# Fitting a helical minibinder to cystatin-B

The site on cystatin-B from Pseudocrenilabrinae posed a problem of shape and water. It consisted largely of loops, rich in glycine and small aliphatic residues, with a few charged groups among them. A binder had to cover this uneven surface while compensating any polar group that it pulled away from solvent.

Target sequence: MADVICGGWSETKTADEQIQKICDNVKNQVEKETHENYVEFHAVEYRSQVVAGANYLIKVHVGGTSYLHLMVWQRLPCDGGQDALTGVQQHHHKDDPLVPF

Starting minibinder, 93 residues: GLLSMKDVSRLIRRAARVLNRAERKYRRLKREGMSDEDREAFERFFEMYHDAAQEAWDLVMRLADGKSVSDEERRRVLSKFRDLFAMGEKVLQ

Predicted complex (target, then binder):
Amino acid sequence: MADVICGGWSETKTADEQIQKICDNVKNQVEKETHENYVEFHAVEYRSQVVAGANYLIKVHVGGTSYLHLMVWQRLPCDGGQDALTGVQQHHHKDDPLVPF
Amino acid sequence: GLLSMKDVSRLIRRAARVLNRAERKYRRLKREGMSDEDREAFERFFEMYHDAAQEAWDLVMRLADGKSVSDEERRRVLSKFRDLFAMGEKVLQ
Repeated sequence: MADVICGGWSETKTADEQIQKICDNVKNQVEKETHENYVEFHAVEYRSQVVAGANYLIKVHVGGTSYLHLMVWQRLPCDGGQDALTGVQQHHHKDDPLVPF
Repeated sequence: GLLSMKDVSRLIRRAARVLNRAERKYRRLKREGMSDEDREAFERFFEMYHDAAQEAWDLVMRLADGKSVSDEERRRVLSKFRDLFAMGEKVLQ
């Protein structure tokens, strides 16, 4: 289910430097929403969906066995190209599949 | 010029609206019972969407970075979107 191309979502891919940069750009928004300060904030995996911009669903390791799933919308360059946090799920585990929310 | 950054952005937005409608219809038909033929048509549409939209996204990002994009790449994106919109009409009829 999670790795099927349905609704224009990609399969799960390993995060890279570009995805980590997206996470870093929204880190303050995440901390504000979860009321946590993250010492570790490492993107591990992601799925992407091109719409009017691109949605990124990102698995982020925040220490120990704790992971977040972030939903981030990256605007089209002509619209400014900013990253916006649109959702956060806390208390995930390493092998939890990335499911659009 | 052939397929400016603004033109590609408009194609992406149009395609996203078609995707939203196709996804809603797909979910509804799945709940009601969907033939194998209809299911295969929608899944083909989603594959075509991902392929066309991803290439267009890569193209628009390269243009935004000031990188060159060939006329061949532009024509390929246009062709993929034409095929995508035709398939979209088929699944949404």

Every structure and binding effect described here was a computational prediction, not a measurement. Each mutant was made from the best design up to that point, called the template, and compared with it.

## 1. M61→W

Binder M61, in helix 2, rested against target P77. Swapped into the template, M61→W boosted predicted binding, and this mutant became the new template.

The tryptophan kept the proline contact and also reached target Q74 and G81, so its broad indole ring probably covered surface that the slender methionine had left open. Elsewhere, binder E47 settled against target I5, and binder E43 came close to the like-charged target D3.

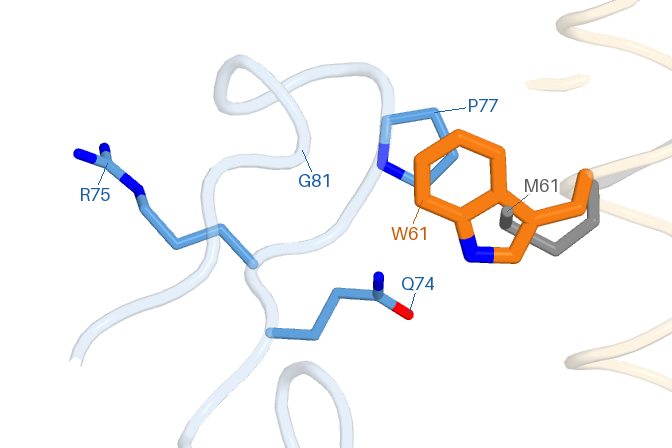
M61→W beside target Q74, R75, P77 and G81, with the old side chain in gray, the new one in orange and target residues in blue. Only one of the repeated predictions is pictured each time, with dashes for its possible hydrogen bonds; the text follows the consensus of the predictions, so the two can differ.

## 2. Q54→E

Binder Q54, in helix 2, only grazed target S48 and V50. For Q54→E, predicted binding was steady, and the template was kept.

The glutamate formed a salt bridge with target K13, and binder E43 no longer lay near target D3. Charged groups give up some hydration when they pair, a cost that may have cancelled the new attraction.

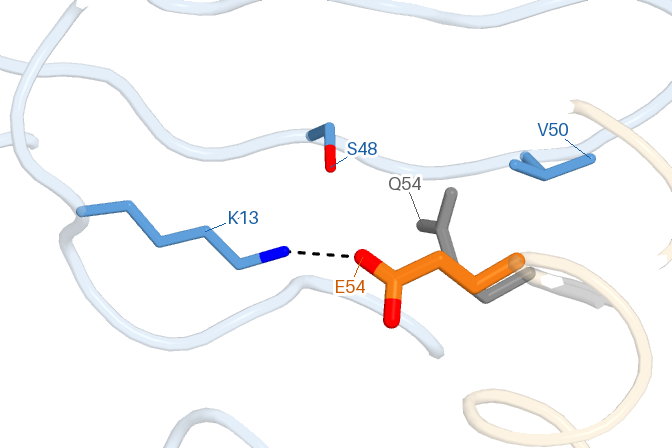
Q54→E with target K13, S48 and V50.

## 3. H50→A

Binder H50, in helix 2, lay against target S10. The H50→A mutant was predicted to bind more tightly than the template, and replaced it.

The alanine sat against target G8 instead. Removing the bulky, polar imidazole plausibly eased the fit against this glycine-rich loop. Binder E47 lost its contact with target I5, and binder E43 moved away from target D3, although that same separation had brought no gain in mutant 2.

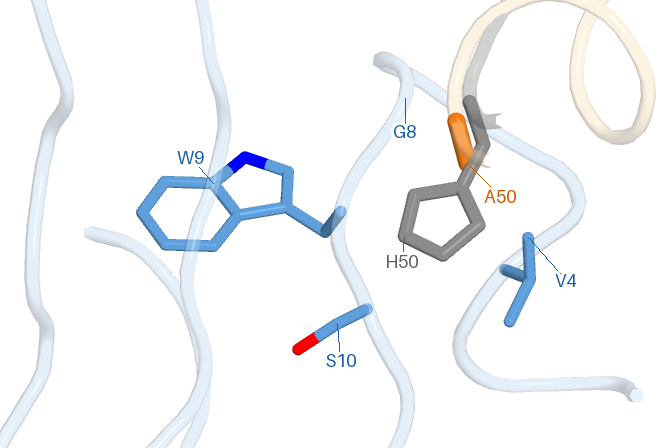
H50→A with target V4, G8, W9 and S10.

## 4. E89→R

Binder E89, in helix 3, had no lasting contact with the target. The E89→R mutant's modelled engagement likely remained steady, and the edit was dropped. Arginine found no partner either, so the charge reversal was probably too remote to matter.

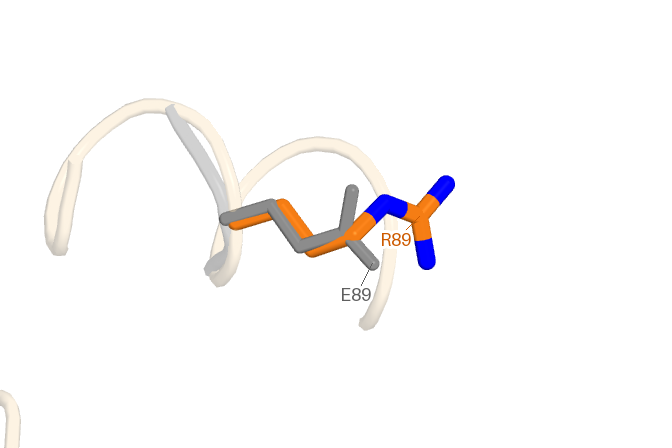
E89→R, with no target residue near enough to draw.

## 5. M5→E and A53→G

Binder M5, in helix 1, brushed target P77, while binder A53, in helix 2, pressed on target V50. With M5→E and A53→G together, the interface was predicted to bind better, and both edits entered the template.

E5 lightly touched target P77 and C78, and G53 only skimmed target V50. Binder I12 now packed against that valine, and binder Q54 hydrogen-bonded to target K13. Glycine usually costs helix stability, but losing the methyl group may have let neighbouring residues settle closer. Glutamate may also have suited the interface edge better than methionine. Neither edit was tried alone, so neither could be given the credit.

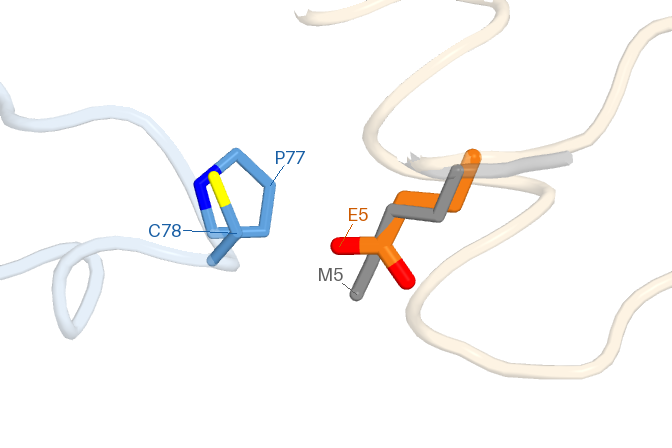
M5→E with target P77 and C78.

## 6. N20→D

Binder N20, in helix 1, made no persistent target contact. In the prediction, N20→D made the binder bind no differently, and the template stood. The similarly sized aspartate also stayed clear, apparently leaving its charge nothing to act on.

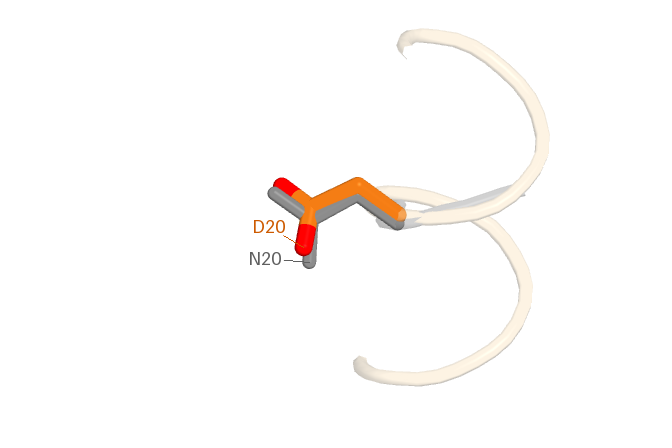
N20→D, with no target residue in drawing range.

## 7. S68→P

Binder S68 sat in a loop without a stable target partner. Introduced into the template, S68→P did not alter predicted binding and was set aside.

Proline restricts the backbone, but it added no contact of its own. Binder F46 shifted from target I5 to G7, perhaps an even trade.

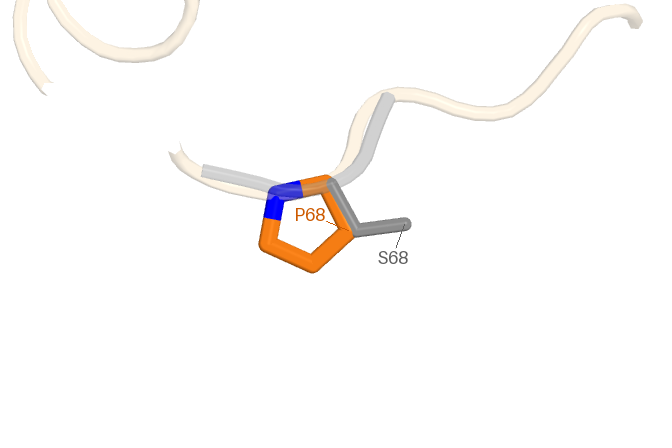
S68→P, with no target residue close enough to show.

## 8. N20→D and Q54→E

Binder N20 still lacked a target partner, while binder Q54 now hydrogen-bonded to target K13. For N20→D with Q54→E, computed binding was steady, and neither edit was kept.

D20 remained unengaged, E54 made a salt bridge to target K13, and binder F46 picked up target G7. Replacing one polar link to the lysine with another seemingly added little.

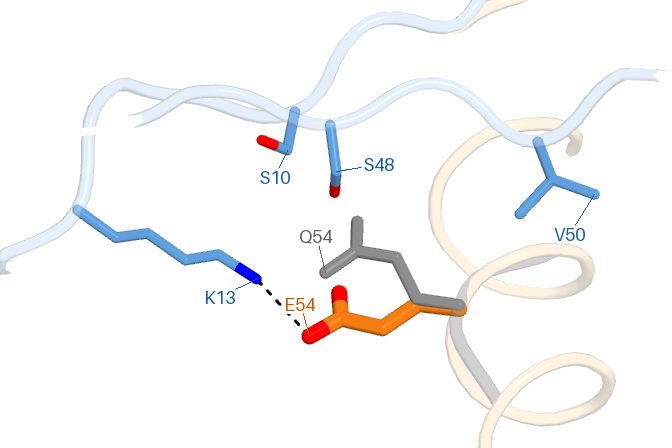
Q54→E in the double mutant, with target S10, K13, S48 and V50.

## 9. Q54→E

Here binder Q54, the hydrogen-bond partner of target K13, was edited alone. The Q54→E mutant was expected to bind about as tightly as the template, which stayed in place.

The salt bridge formed again, and binder F46 exchanged target I5 for G7. This result argued against N20→D having masked a benefit in the preceding pair.

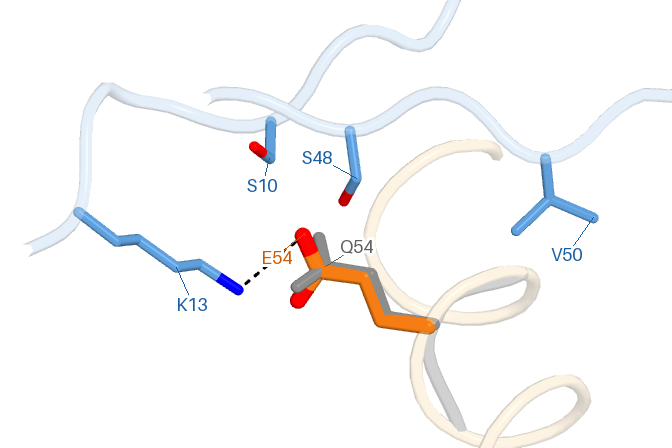
Q54→E alone, with target S10, K13, S48 and V50.

## 10. S9→A

Binder S9, in helix 1, made glancing contact with target L76 and C78. The S9→A mutant's predicted engagement likely held steady, so serine was retained.

Alanine nestled against target L76, binder E5 hydrogen-bonded to the backbone of target C78, and binder F46 reached target G7. A methyl group suits a leucine neighbour, but the extra buried surface was perhaps too small to count.

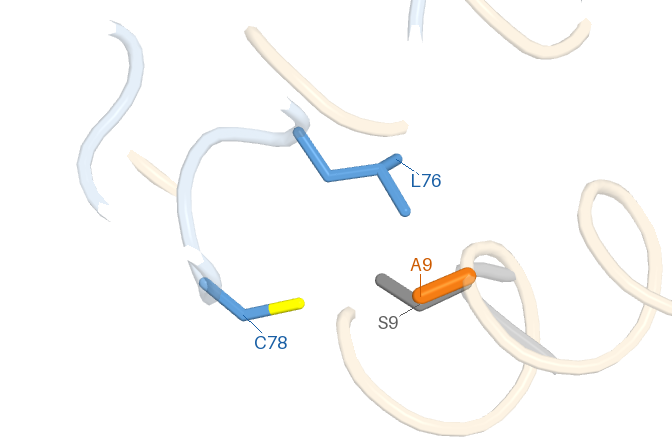
S9→A with target L76 and C78.

## 11. V69→A and E72→A

Neither binder V69, in a loop, nor binder E72, in helix 3, touched the target consistently. With V69→A and E72→A, the modelled interface bound no differently, and both edits were dropped.

The alanines were equally uninvolved. Binder Q54 switched its hydrogen bond from target K13 to S48, suggesting that its exact partner mattered little.

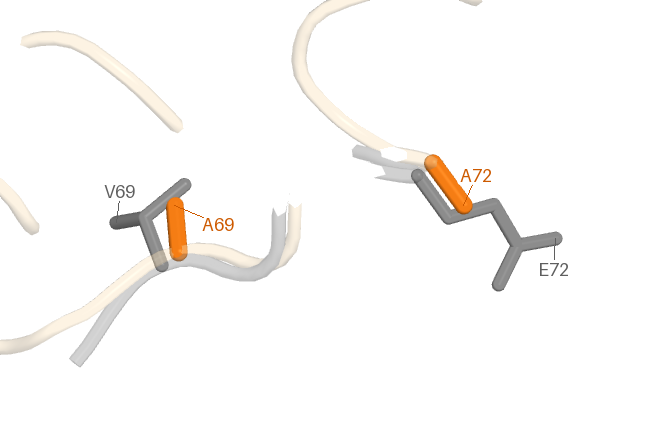
V69→A and E72→A, with no target residue near enough to draw.

## 12. E89→R

Binder E89 remained off the interface in the current template. E89→R made the binder bind no differently in the computation and was not adopted. Arginine again went unpaired, probably for lack of anything within reach, while binder F46 gained contact with target G7.

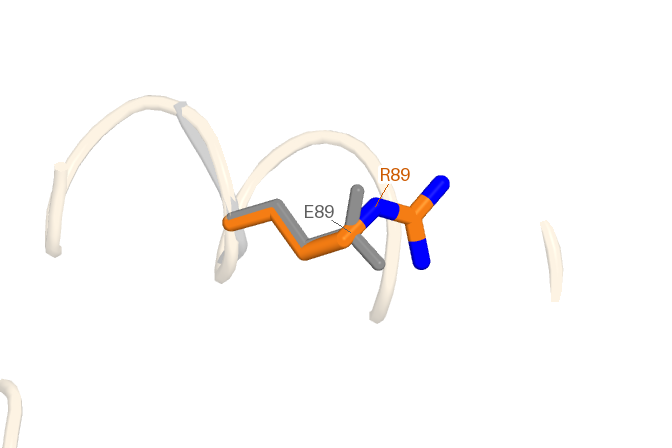
E89→R, with no target residue in drawing range.

## 13. R44→E

Binder R44 belonged to helix 2 but, unlike several residues of that helix, held no regular target contact. Placed in the template, R44→E left predicted binding unaltered and was discarded. Glutamate made no contact either, so this position presumably pointed away from the site.

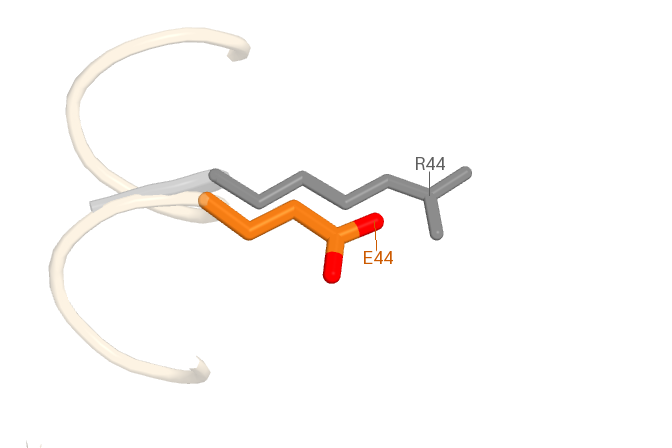
R44→E, with no target residue close enough to show.

## 14. L78→R

Binder L78, in helix 3, had no sustained target contact. For L78→R, modelled binding was steady, and leucine stayed. Arginine likewise lay outside the interface, which probably explained why exchanging a nonpolar group for a charge mattered so little.

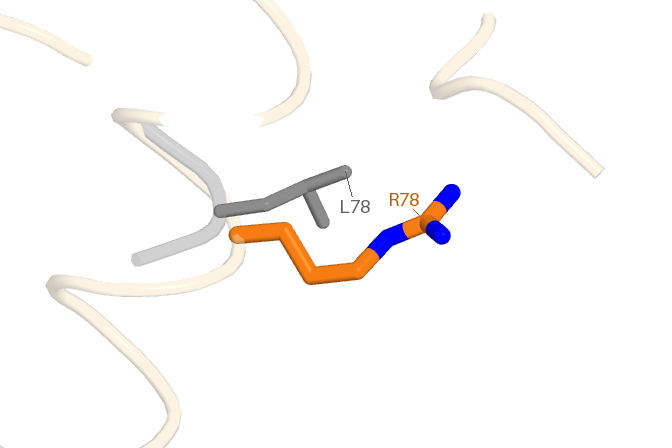
L78→R, with no target residue near enough to draw.

## 15. E23→Q

Binder E23, in helix 1, just reached target C6 and G7. The E23→Q mutant was predicted to bind about as tightly as the template and was not carried forward.

Glutamine lay more fully against target G7. It gained no hydrogen bond to the target, however, so an amide may have offered little over a carboxylate.

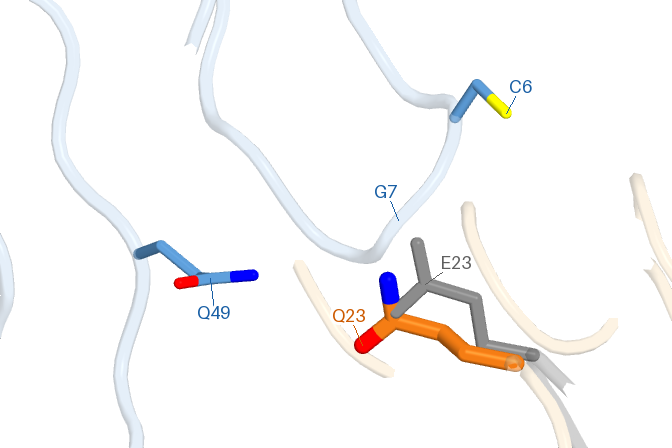
E23→Q with target C6, G7 and Q49.

## 16. A50→Q

Binder A50, installed in helix 2 by mutant 3, rested on target G8. The A50→Q mutant's computed engagement likely remained steady, and alanine was kept.

Glutamine touched both target G8 and S10. Binder F46 gained target G7, binder I12 lost target V50, and binder Q54 moved its hydrogen bond from target K13 to S48. Because this longer side chain was tolerated, small size alone could not explain alanine's advantage over histidine. The rigid ring may have been the obstacle, whereas flexible glutamine could adapt.

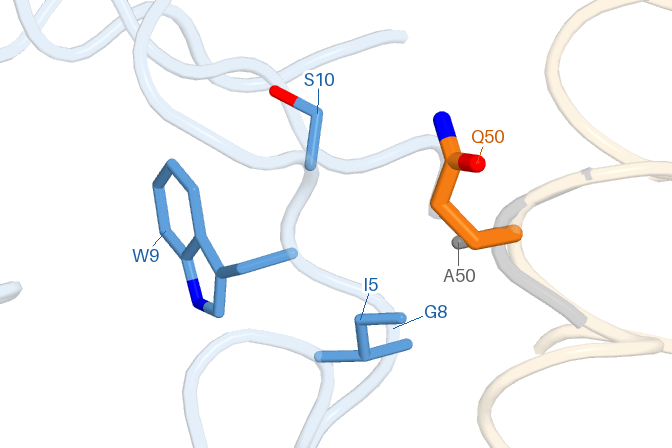
A50→Q with target I5, G8, W9 and S10.

## 17. K30→R

Binder K30, in helix 1, had no stable partner on the target. Swapped into the template, K30→R did not change predicted binding and was left out. Arginine preserved the charge and made no contact, so the target presumably met much the same surface.

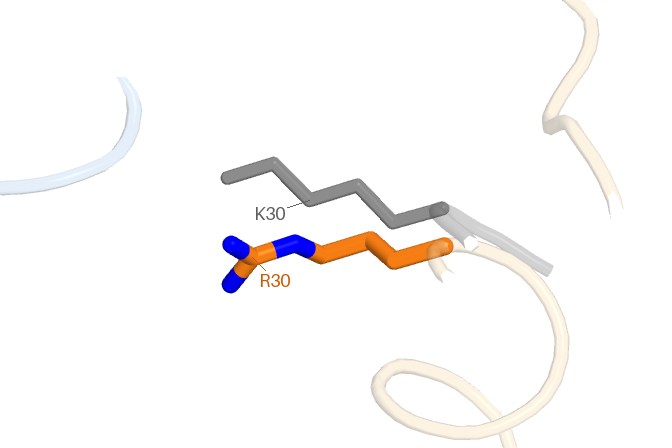
K30→R, with no target residue in drawing range.

## The final design and what this target wants

The best design was mutant 5, which carried M5→E, H50→A, A53→G and M61→W. It was predicted to bind far better than the starting design, and its interface was modelled with confidence.

Final sequence: GLLSEKDVSRLIRRAARVLNRAERKYRRLKREGMSDEDREAFERFFEMYADAGQEAWDLVWRLADGKSVSDEERRRVLSKFRDLFAMGEKVLQ

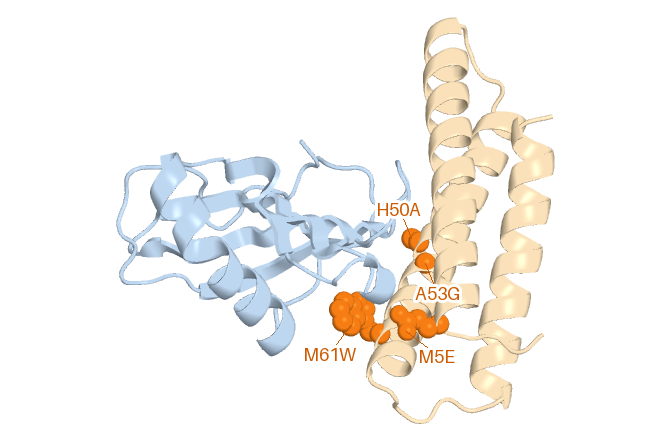
The whole final complex, with the target in pale blue, the binder in pale orange and side chains that differ from the start as orange spheres.

The predictions favored a mainly nonpolar interface built on helix 2. At its centre, binder W57 contacted target V50, G53, A54, Q74 and L76 and hydrogen-bonded to target Y56. Binder V60, W61 and A64 gathered around target P77, with tryptophan preferred over methionine at position 61. Binder Y49 lay against target V50 and hydrogen-bonded to its backbone, while binder F46 covered target I5 and C6.

From helix 1, the aliphatic I12 met target V50 and L76, A16 met target V51, and L19 met target G7. Binder R13 leaned on target L76 and formed a salt bridge with target D79. Apart from position 61, none of these binder positions was edited, so their importance was inferred from contacts alone.

Near target G8, the predictions favored alanine or glutamine at binder position 50, making histidine the residue to avoid. Glutamate at binder position 5 and glycine at 53 were supported only as a pair. Binder position 54 accepted either glutamine or glutamate opposite target K13. Binder E43 ended against target I5 and near the like-charged D3, a possible repulsion that was never tested directly. An added salt bridge and edits away from the interface brought no predicted gain, so the predictions favored broad aromatic cover around target P77 and small or flexible side chains against the glycine-rich loop.